# Reshaping a minibinder for an Rv0428c-like SH3 domain

A tryptophan stands in a helix near the start of the target chain, beside a group of strands bearing both greasy and charged side chains. The target is a histone acetyltransferase Rv0428c-like SH3 domain-containing protein from Actinomycetes, possibly just one domain of it.

Target sequence: MDKPQLPWMAWQPGERVVVRFRDDDGRPTDALGTLLEVAPDHVTVQTKRGDVVVHARTMITGKKVPPPPTFR

Starting binder, 73 residues: MRKFEELDDDEGLRVWKKATDRIEKKFDELLKKTGKSAAEVLAEVMKIVEKEIAAEEGVVIHFHAQWFLFILQ

The predicted pose of the binder on its target:
């Protein structure tokens, strides 16, 4: 597949991401945190306020947010 | 200039919301105003907003049109 139809399927559990989606009221909202689940119909993001299930049909956009480079 | 991924979760979420809200607003406005295709408008708006965020926040953030497929459908 040369161009992803399901761009979130390239994500792996444990990666840091941010996702914009529509809530039950149809308003845009965002979840930033660590992926717990990645599936064709949803992703689950562990945020500081709790776990958020984002259904694919509500998803507007998203992005990987890899951790900053490690400096010791 | 900071990379978007270098921000902590609170600041990152704030900048992300600012940028994406602006993309959506400008997309709707420019689409109506110009009558250009959704793909052309999205590409133009992403570039504009990336530059604005860099100037306003000192943060480098990049968007990819493929991720906005739900808007273009």

The binder meets the target through an N-terminal loop (positions 4–7), its first helix (contacts from 9 to 24) and a C-terminal loop (61 onward). Each candidate carries substitutions in the binder and is compared with the incumbent, the best design so far. All structures and outcomes are computed, and none has been confirmed by experiment.

## 1. F4I+E6D

With F4I+E6D, predicted binding is weaker, so the starting design remains the incumbent. In the N-terminal loop, F4 rests against target K63 and V65, and E6 against target P68. The smaller replacements only graze those partners, and binder L7 loses its backbone hydrogen bond to target R16. The loop probably needs more reach.

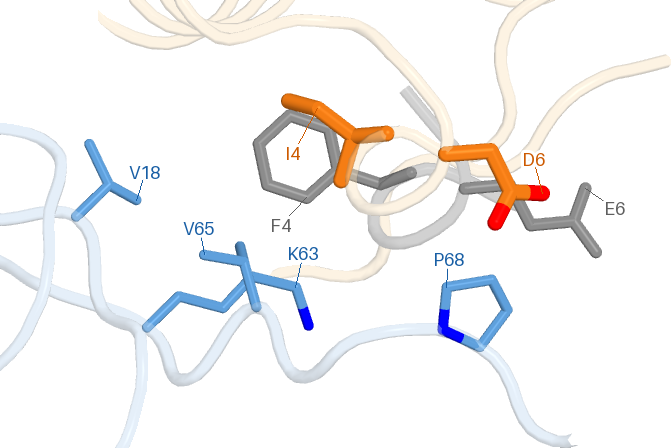
F4I+E6D beside target V18, K63, V65 and P68, with old side chains gray, new ones orange and target residues blue. Only one of the repeated predictions is pictured each time, with dashes for its possible hydrogen bonds; the text follows the consensus of the predictions, so the two can differ.

## 2. G12L+W67M

G12L+W67M gives stronger predicted binding and becomes the incumbent. Leucine fills out a helix position where glycine hardly reaches target L32, a natural hydrophobic pairing. M67 moves to target K63, leaving the tryptophan's patch of target P7, W8, W11, M59, T61 and G62 to binder F68. Binder D9 also gains a salt bridge to target K48. Either substitution could supply the gain.

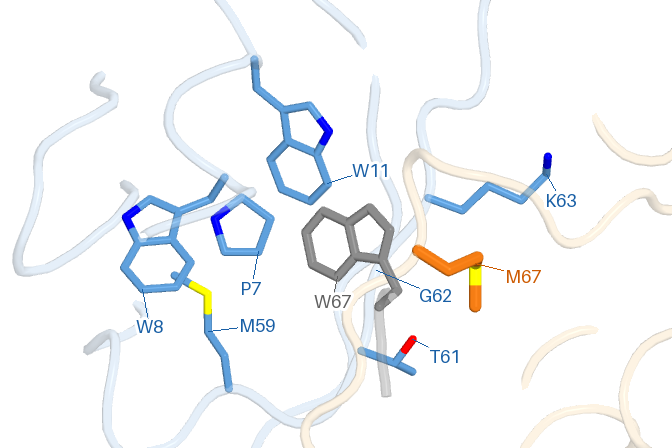
W67M with target P7, W8, W11, M59, T61, G62 and K63.

## 3. L13R+W16R

Predicted binding is far weaker for L13R+W16R, which is dropped. In the incumbent's helix, L13 leans on target L32, while W16 spreads over target V18, R20, D30 and T61–K63 and hydrogen-bonds to D30. The candidate has no reliable placement, so its contacts are unknown. Arginines plausibly suit this partly greasy, already basic surface poorly.

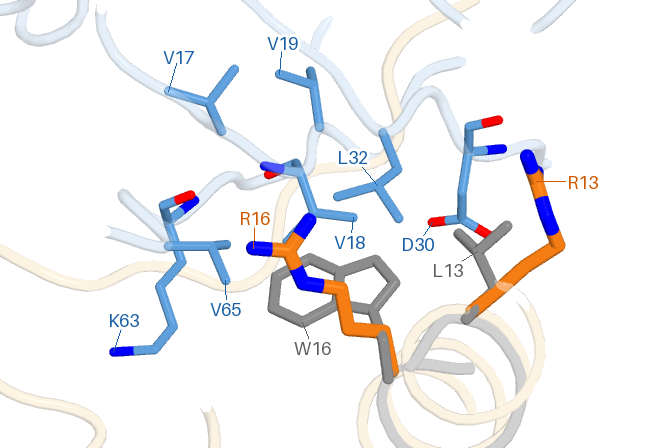
L13R+W16R laid onto the incumbent's pose, with target V18, D30, L32, K63 and V65.

## 4. K3R+F68Y+L69R+I71L

K3R+F68Y+L69R+I71L strengthens predicted binding, and all four are carried forward. Binder positions 3 and 71 make no lasting contact before or after. Y68 settles on target I60 and T61, and binder M67 takes over part of the patch F68 vacates. R69 lies against target W8, whereas leucine only brushed target I60. Arginine pairs well with aromatic rings, though its contribution is not isolated.

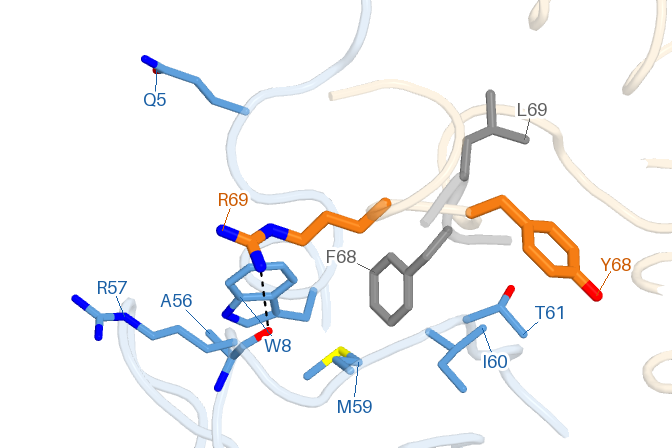
F68Y+L69R near target W8, M59, I60 and T61.

## 5. E5V+M67W

The incumbent stays, as E5V+M67W weakens predicted binding. V5 keeps target V65 but lets go of target P66. The restored tryptophan covers target W8 but lacks M67's backbone hydrogen bond to target T61, and binder R69 loses its contact with W8. The large ring may be displacing its neighbour.

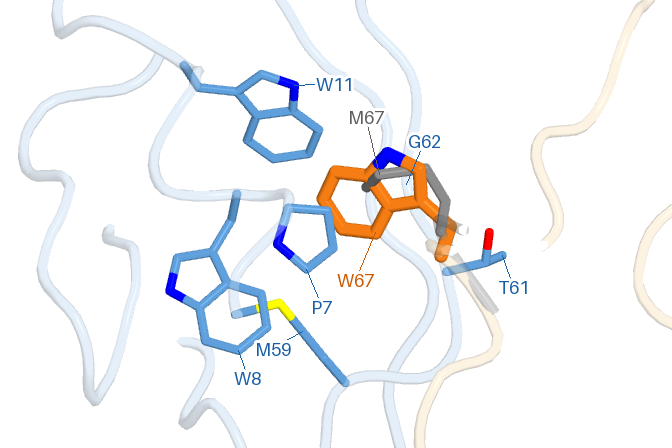
M67W among target P7, W8, W11, M59, T61 and G62.

## 6. E6F+E24R

For E6F+E24R, predicted binding is much weaker, and the candidate is set aside. F6 gains only a glancing touch on target P69, while reversing the charge at helix position 24 removes a salt bridge to target R20. The binder shifts, pulling its E5 off target V65 and its R69 off target W8.

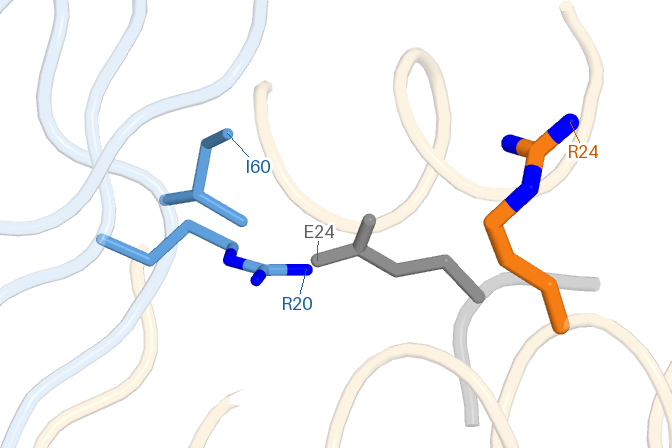
E24R with target R20 and I60.

## 7. E6D+E24K

E6D+E24K leaves predicted binding about the same and is not adopted. D6 skims target P68, where E6 has no steady partner. K24 also gives up the salt bridge to target R20, so that bridge looks dispensable. The previous candidate's drop more likely involves the phenylalanine, the arginine specifically, or their combination.

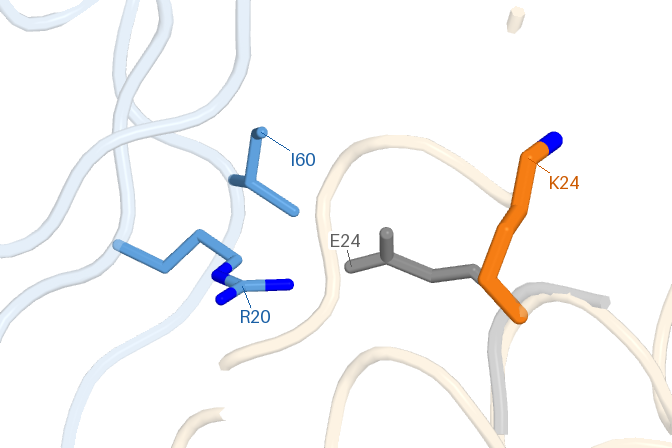
E24K with target R20 and I60.

## 8. L13N+K17L

L13N+K17L makes predicted binding far weaker and is discarded. N13 still meets target L32, but offers a polar amide to a greasy partner. L17 touches target T29 and D30 yet cannot form lysine's salt bridge to D30, and binder W16 loses its hydrogen bond to that aspartate. Both mismatches may contribute.

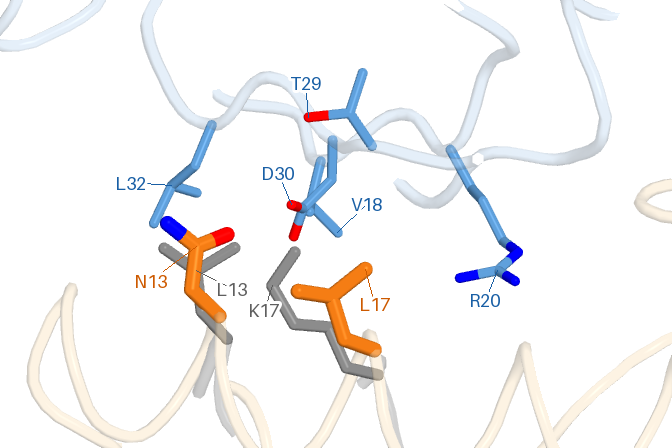
L13N+K17L facing target V18, R20, T29, D30 and L32.

## 9. K17R+F70N

Predicted binding is stronger with K17R+F70N, the new incumbent. R17 preserves the salt bridge to target D30, and its guanidinium is well shaped for a carboxylate. N70 abandons phenylalanine's contact with target I60 and just brushes target R57 and M59. Binder R69 now also lies against target P7, so the benefit may partly come from a resettled loop.

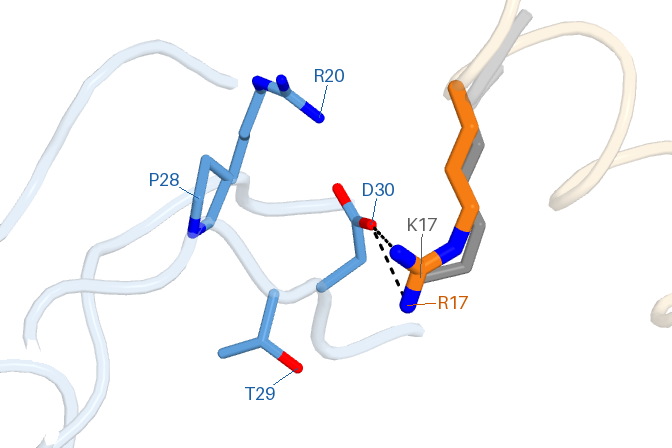
K17R beside target R20, P28, T29 and D30.

## 10. D21Y+I61V

D21Y+I61V brings no clear change in predicted binding, and the incumbent holds. Y21 trades a salt bridge to target R20 for a faint touch, while V61 sits against target K63 as isoleucine does. Like position 24, this helix position seems able to spare its acid.

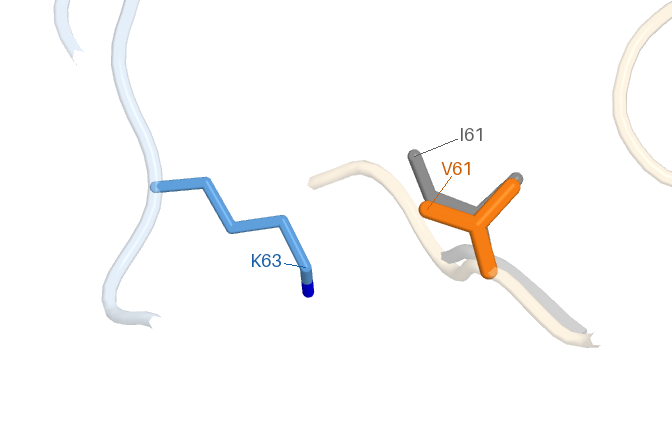
I61V against target K63.

## 11. Q66V+R69W

Q66V+R69W weakens predicted binding and is not kept. Binder position 66 has only marginal contacts either way. R69, despite the like charge nearby, lies along target K3, P4, P7 and W8 and hydrogen-bonds to the backbone of P4. Tryptophan keeps much of that packing but loses the bond, a plausible cause of the decline.

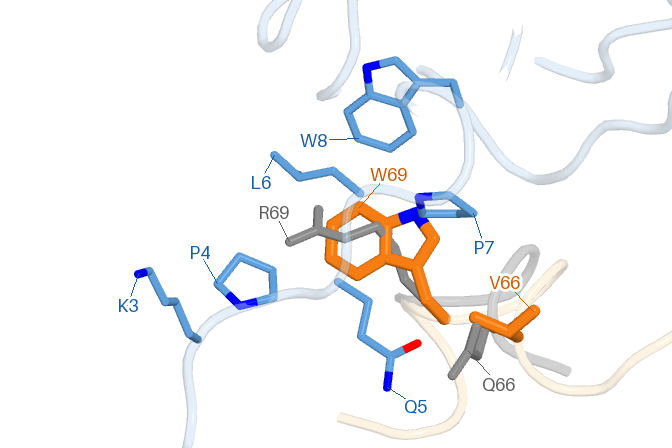
Q66V+R69W beside the target stretch from K3 to W8.

## 12. D21E+M67E+Y68H+N70K

Predicted binding comes out weaker for D21E+M67E+Y68H+N70K, leaving the incumbent in place. E21 retains the bridge to target R20, and the other three find new polar partners: E67 with target K63, H68 with target T61, and K70 with the backbone of target A56. These apparently fail to repay the lost packing of M67 on target P7, W11 and G62, and of Y68 on target I60.

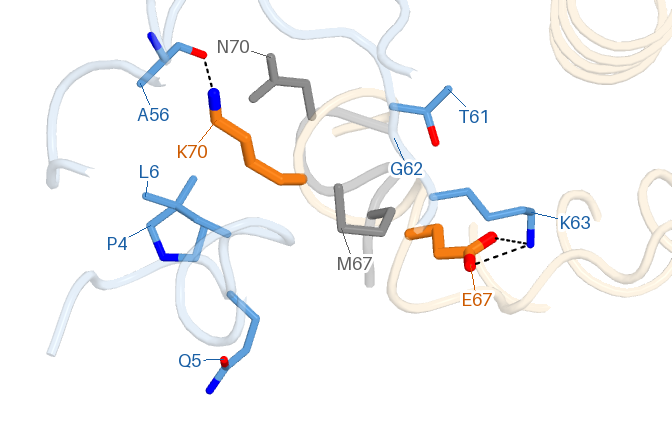
M67E+N70K with target P4, A56, T61, G62 and K63.

## 13. E6W+L12M+R69E+Q73M

E6W+L12M+R69E+Q73M is predicted to bind far more weakly and is rejected. W6 adds packing on target P68 and P69, M12 reaches target V65 as well as L32, and binder position 73 stays free. The clearest loss is at E69, which leaves target P4 and W8. An acid might seem apt near target K3, but no salt bridge appears.

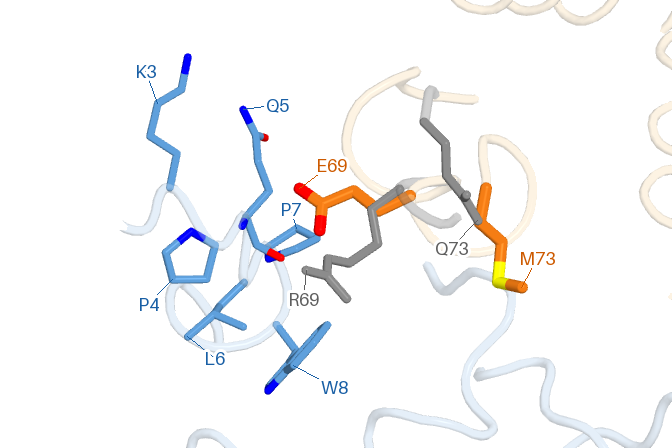
R69E+Q73M with target K3, P4, Q5, L6, P7 and W8.

## 14. H62Q+M67D

With H62Q+M67D, predicted binding is much weaker, so neither is retained. Both loop positions keep their backbone hydrogen bonds, to target K63 and T61 respectively. However, the short, charged D67 no longer covers target P7, W11 or G62, and binder I61 and R69 lose packing too. Backbone pairing alone seems insufficient.

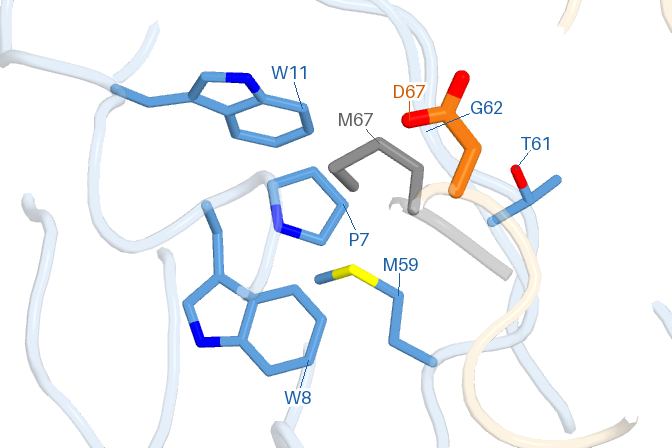
M67D near target P7, W8, W11, M59, T61 and G62.

## 15. E5F+L12F+I61V+Y68K

The incumbent also survives E5F+L12F+I61V+Y68K, whose predicted binding is far weaker. No dependable pose emerges. I61V was tolerated earlier, so suspicion falls on the rings introduced by target V65, P66 and L32, or on the charge replacing Y68 by target I60 and T61.

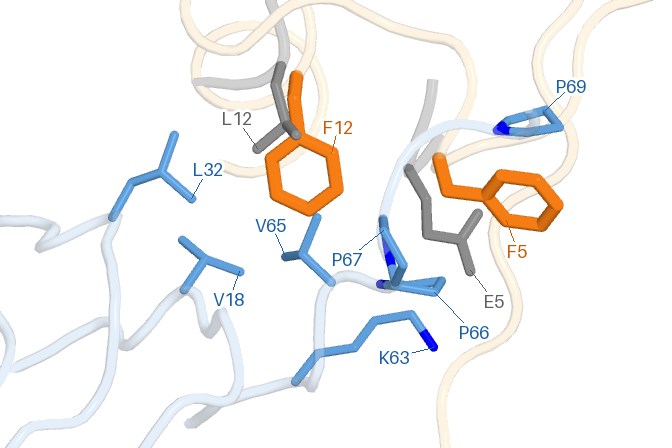
E5F+L12F with target V18, L32, K63, V65 and P66.

## 16. F4L+E5D+T20F+L72S

F4L+E5D+T20F+L72S sharply weakens predicted binding and goes no further. L4 and D5 touch target P66 but surrender target V18, K63 and V65. F20 packs against target R20 and T61 without threonine's hydrogen bond to R20, and S72 releases target P4. The whole binder shifts, making blame hard to assign.

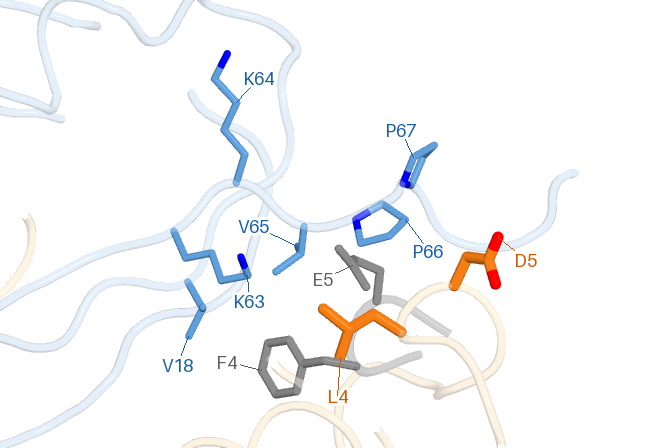
F4L+E5D near target V18, K63, V65 and P66.

## 17. M67F+R69F

Far weaker predicted binding follows M67F+R69F, and the incumbent is unchanged. Both rings find hydrophobic partners, F67 around target P7 and W11, and F69 around target P7, W8, M59 and I60. Yet the loop loses its hydrogen bonds from these positions to target T61 and P4, which extra greasy contact apparently cannot replace.

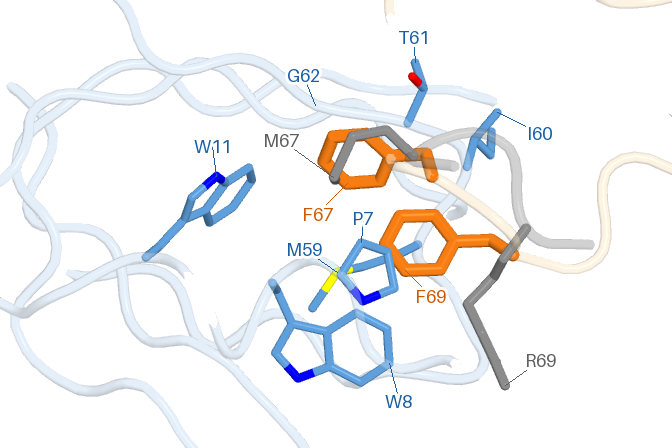
M67F+R69F among target P7, W8, W11 and M59–G62.

## 18. D21L+R69F

D21L+R69F also yields much weaker predicted binding and is left behind. L21 forfeits the bridge to target R20, while F69 lies on target P7, W8 and M59, away from K3 and P4. Because losing that bridge was tolerated with D21Y, R69F is the likelier cause.

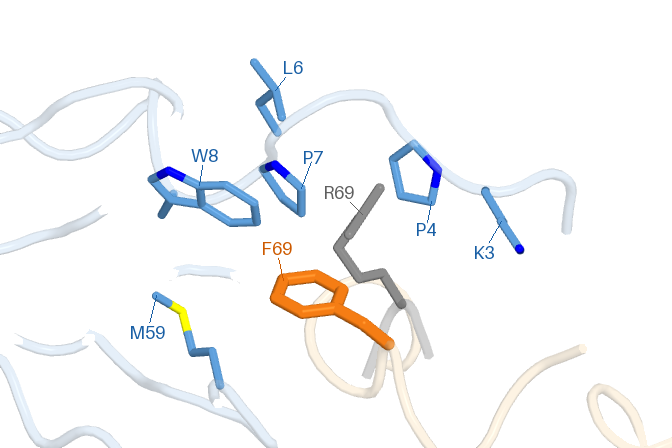
R69F with target K3, P4, L6, P7, W8 and M59.

## 19. F4L+M67Y+N70Q+L72M

For F4L+M67Y+N70Q+L72M, predicted binding is far weaker, and the incumbent stands. L4 scarcely reaches target K63, Y67 misses target W11, and M72 leaves target P4. Q70 and binder R69 form new hydrogen bonds to the target backbone between A56 and I60, but these seem to count for less than the packing lost in both loops.

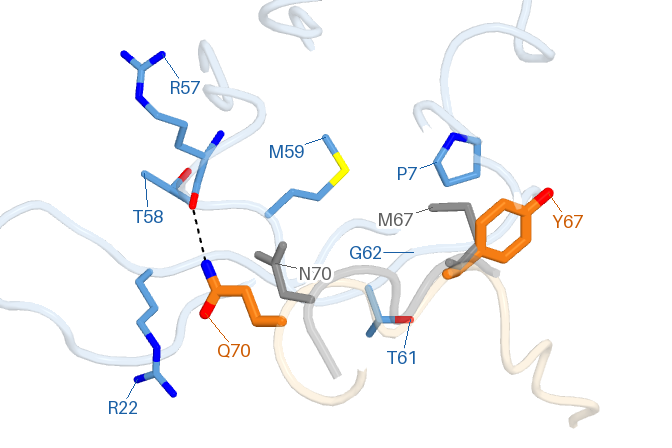
M67Y+N70Q with target P7, R57, M59, T61 and G62.

## The resulting design

Candidate 9 is the best overall, with far stronger predicted binding than the start and a confidently modelled interface. It carries K3R+G12L+K17R+W67M+F68Y+L69R+F70N+I71L.

Final sequence: MRRFEELDDDELLRVWRKATDRIEKKFDELLKKTGKSAAEVLAEVMKIVEKEIAAEEGVVIHFHAQMYRNLLQ

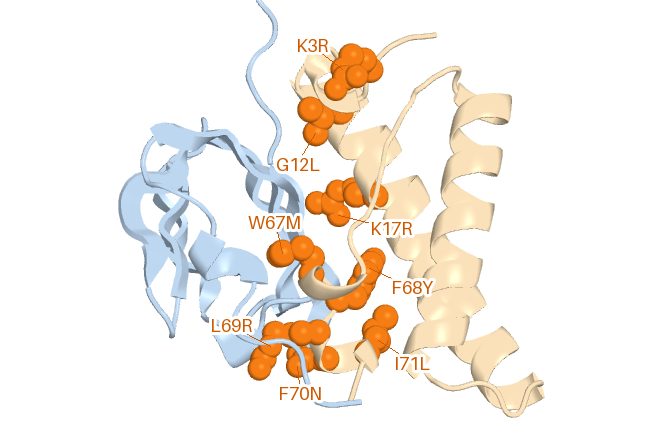
The final complex, with the target pale blue, the binder pale orange and side chains that differ from the start as orange spheres.

## What this target wants

Since substitutions always came in groups, each preference is an inference. On the binder's helix, the predictions favor leucines at 12 and 13 against target L32, tryptophan at 16 across the strands, and a positive side chain at 17 for target D30. The best design also pairs D9 with target R16 and K48, and T20 with target R20. The acids at 21 and 24 appear individually dispensable.

In the N-terminal loop, they favor phenylalanine at 4 over target V18, K63 and V65, with E5 beside it. In the C-terminal loop, they favor flexible methionine at 67 against target P7 and W11, tyrosine at 68 on target I60 and T61, and arginine at 69, which both packs on target W8 and hydrogen-bonds to the backbone of target P4.

The predictions argue against rings or acids at 67 and 69, smaller side chains at 4, and polar replacements at 13 and 16. New contacts rarely pay off when these established ones are given up.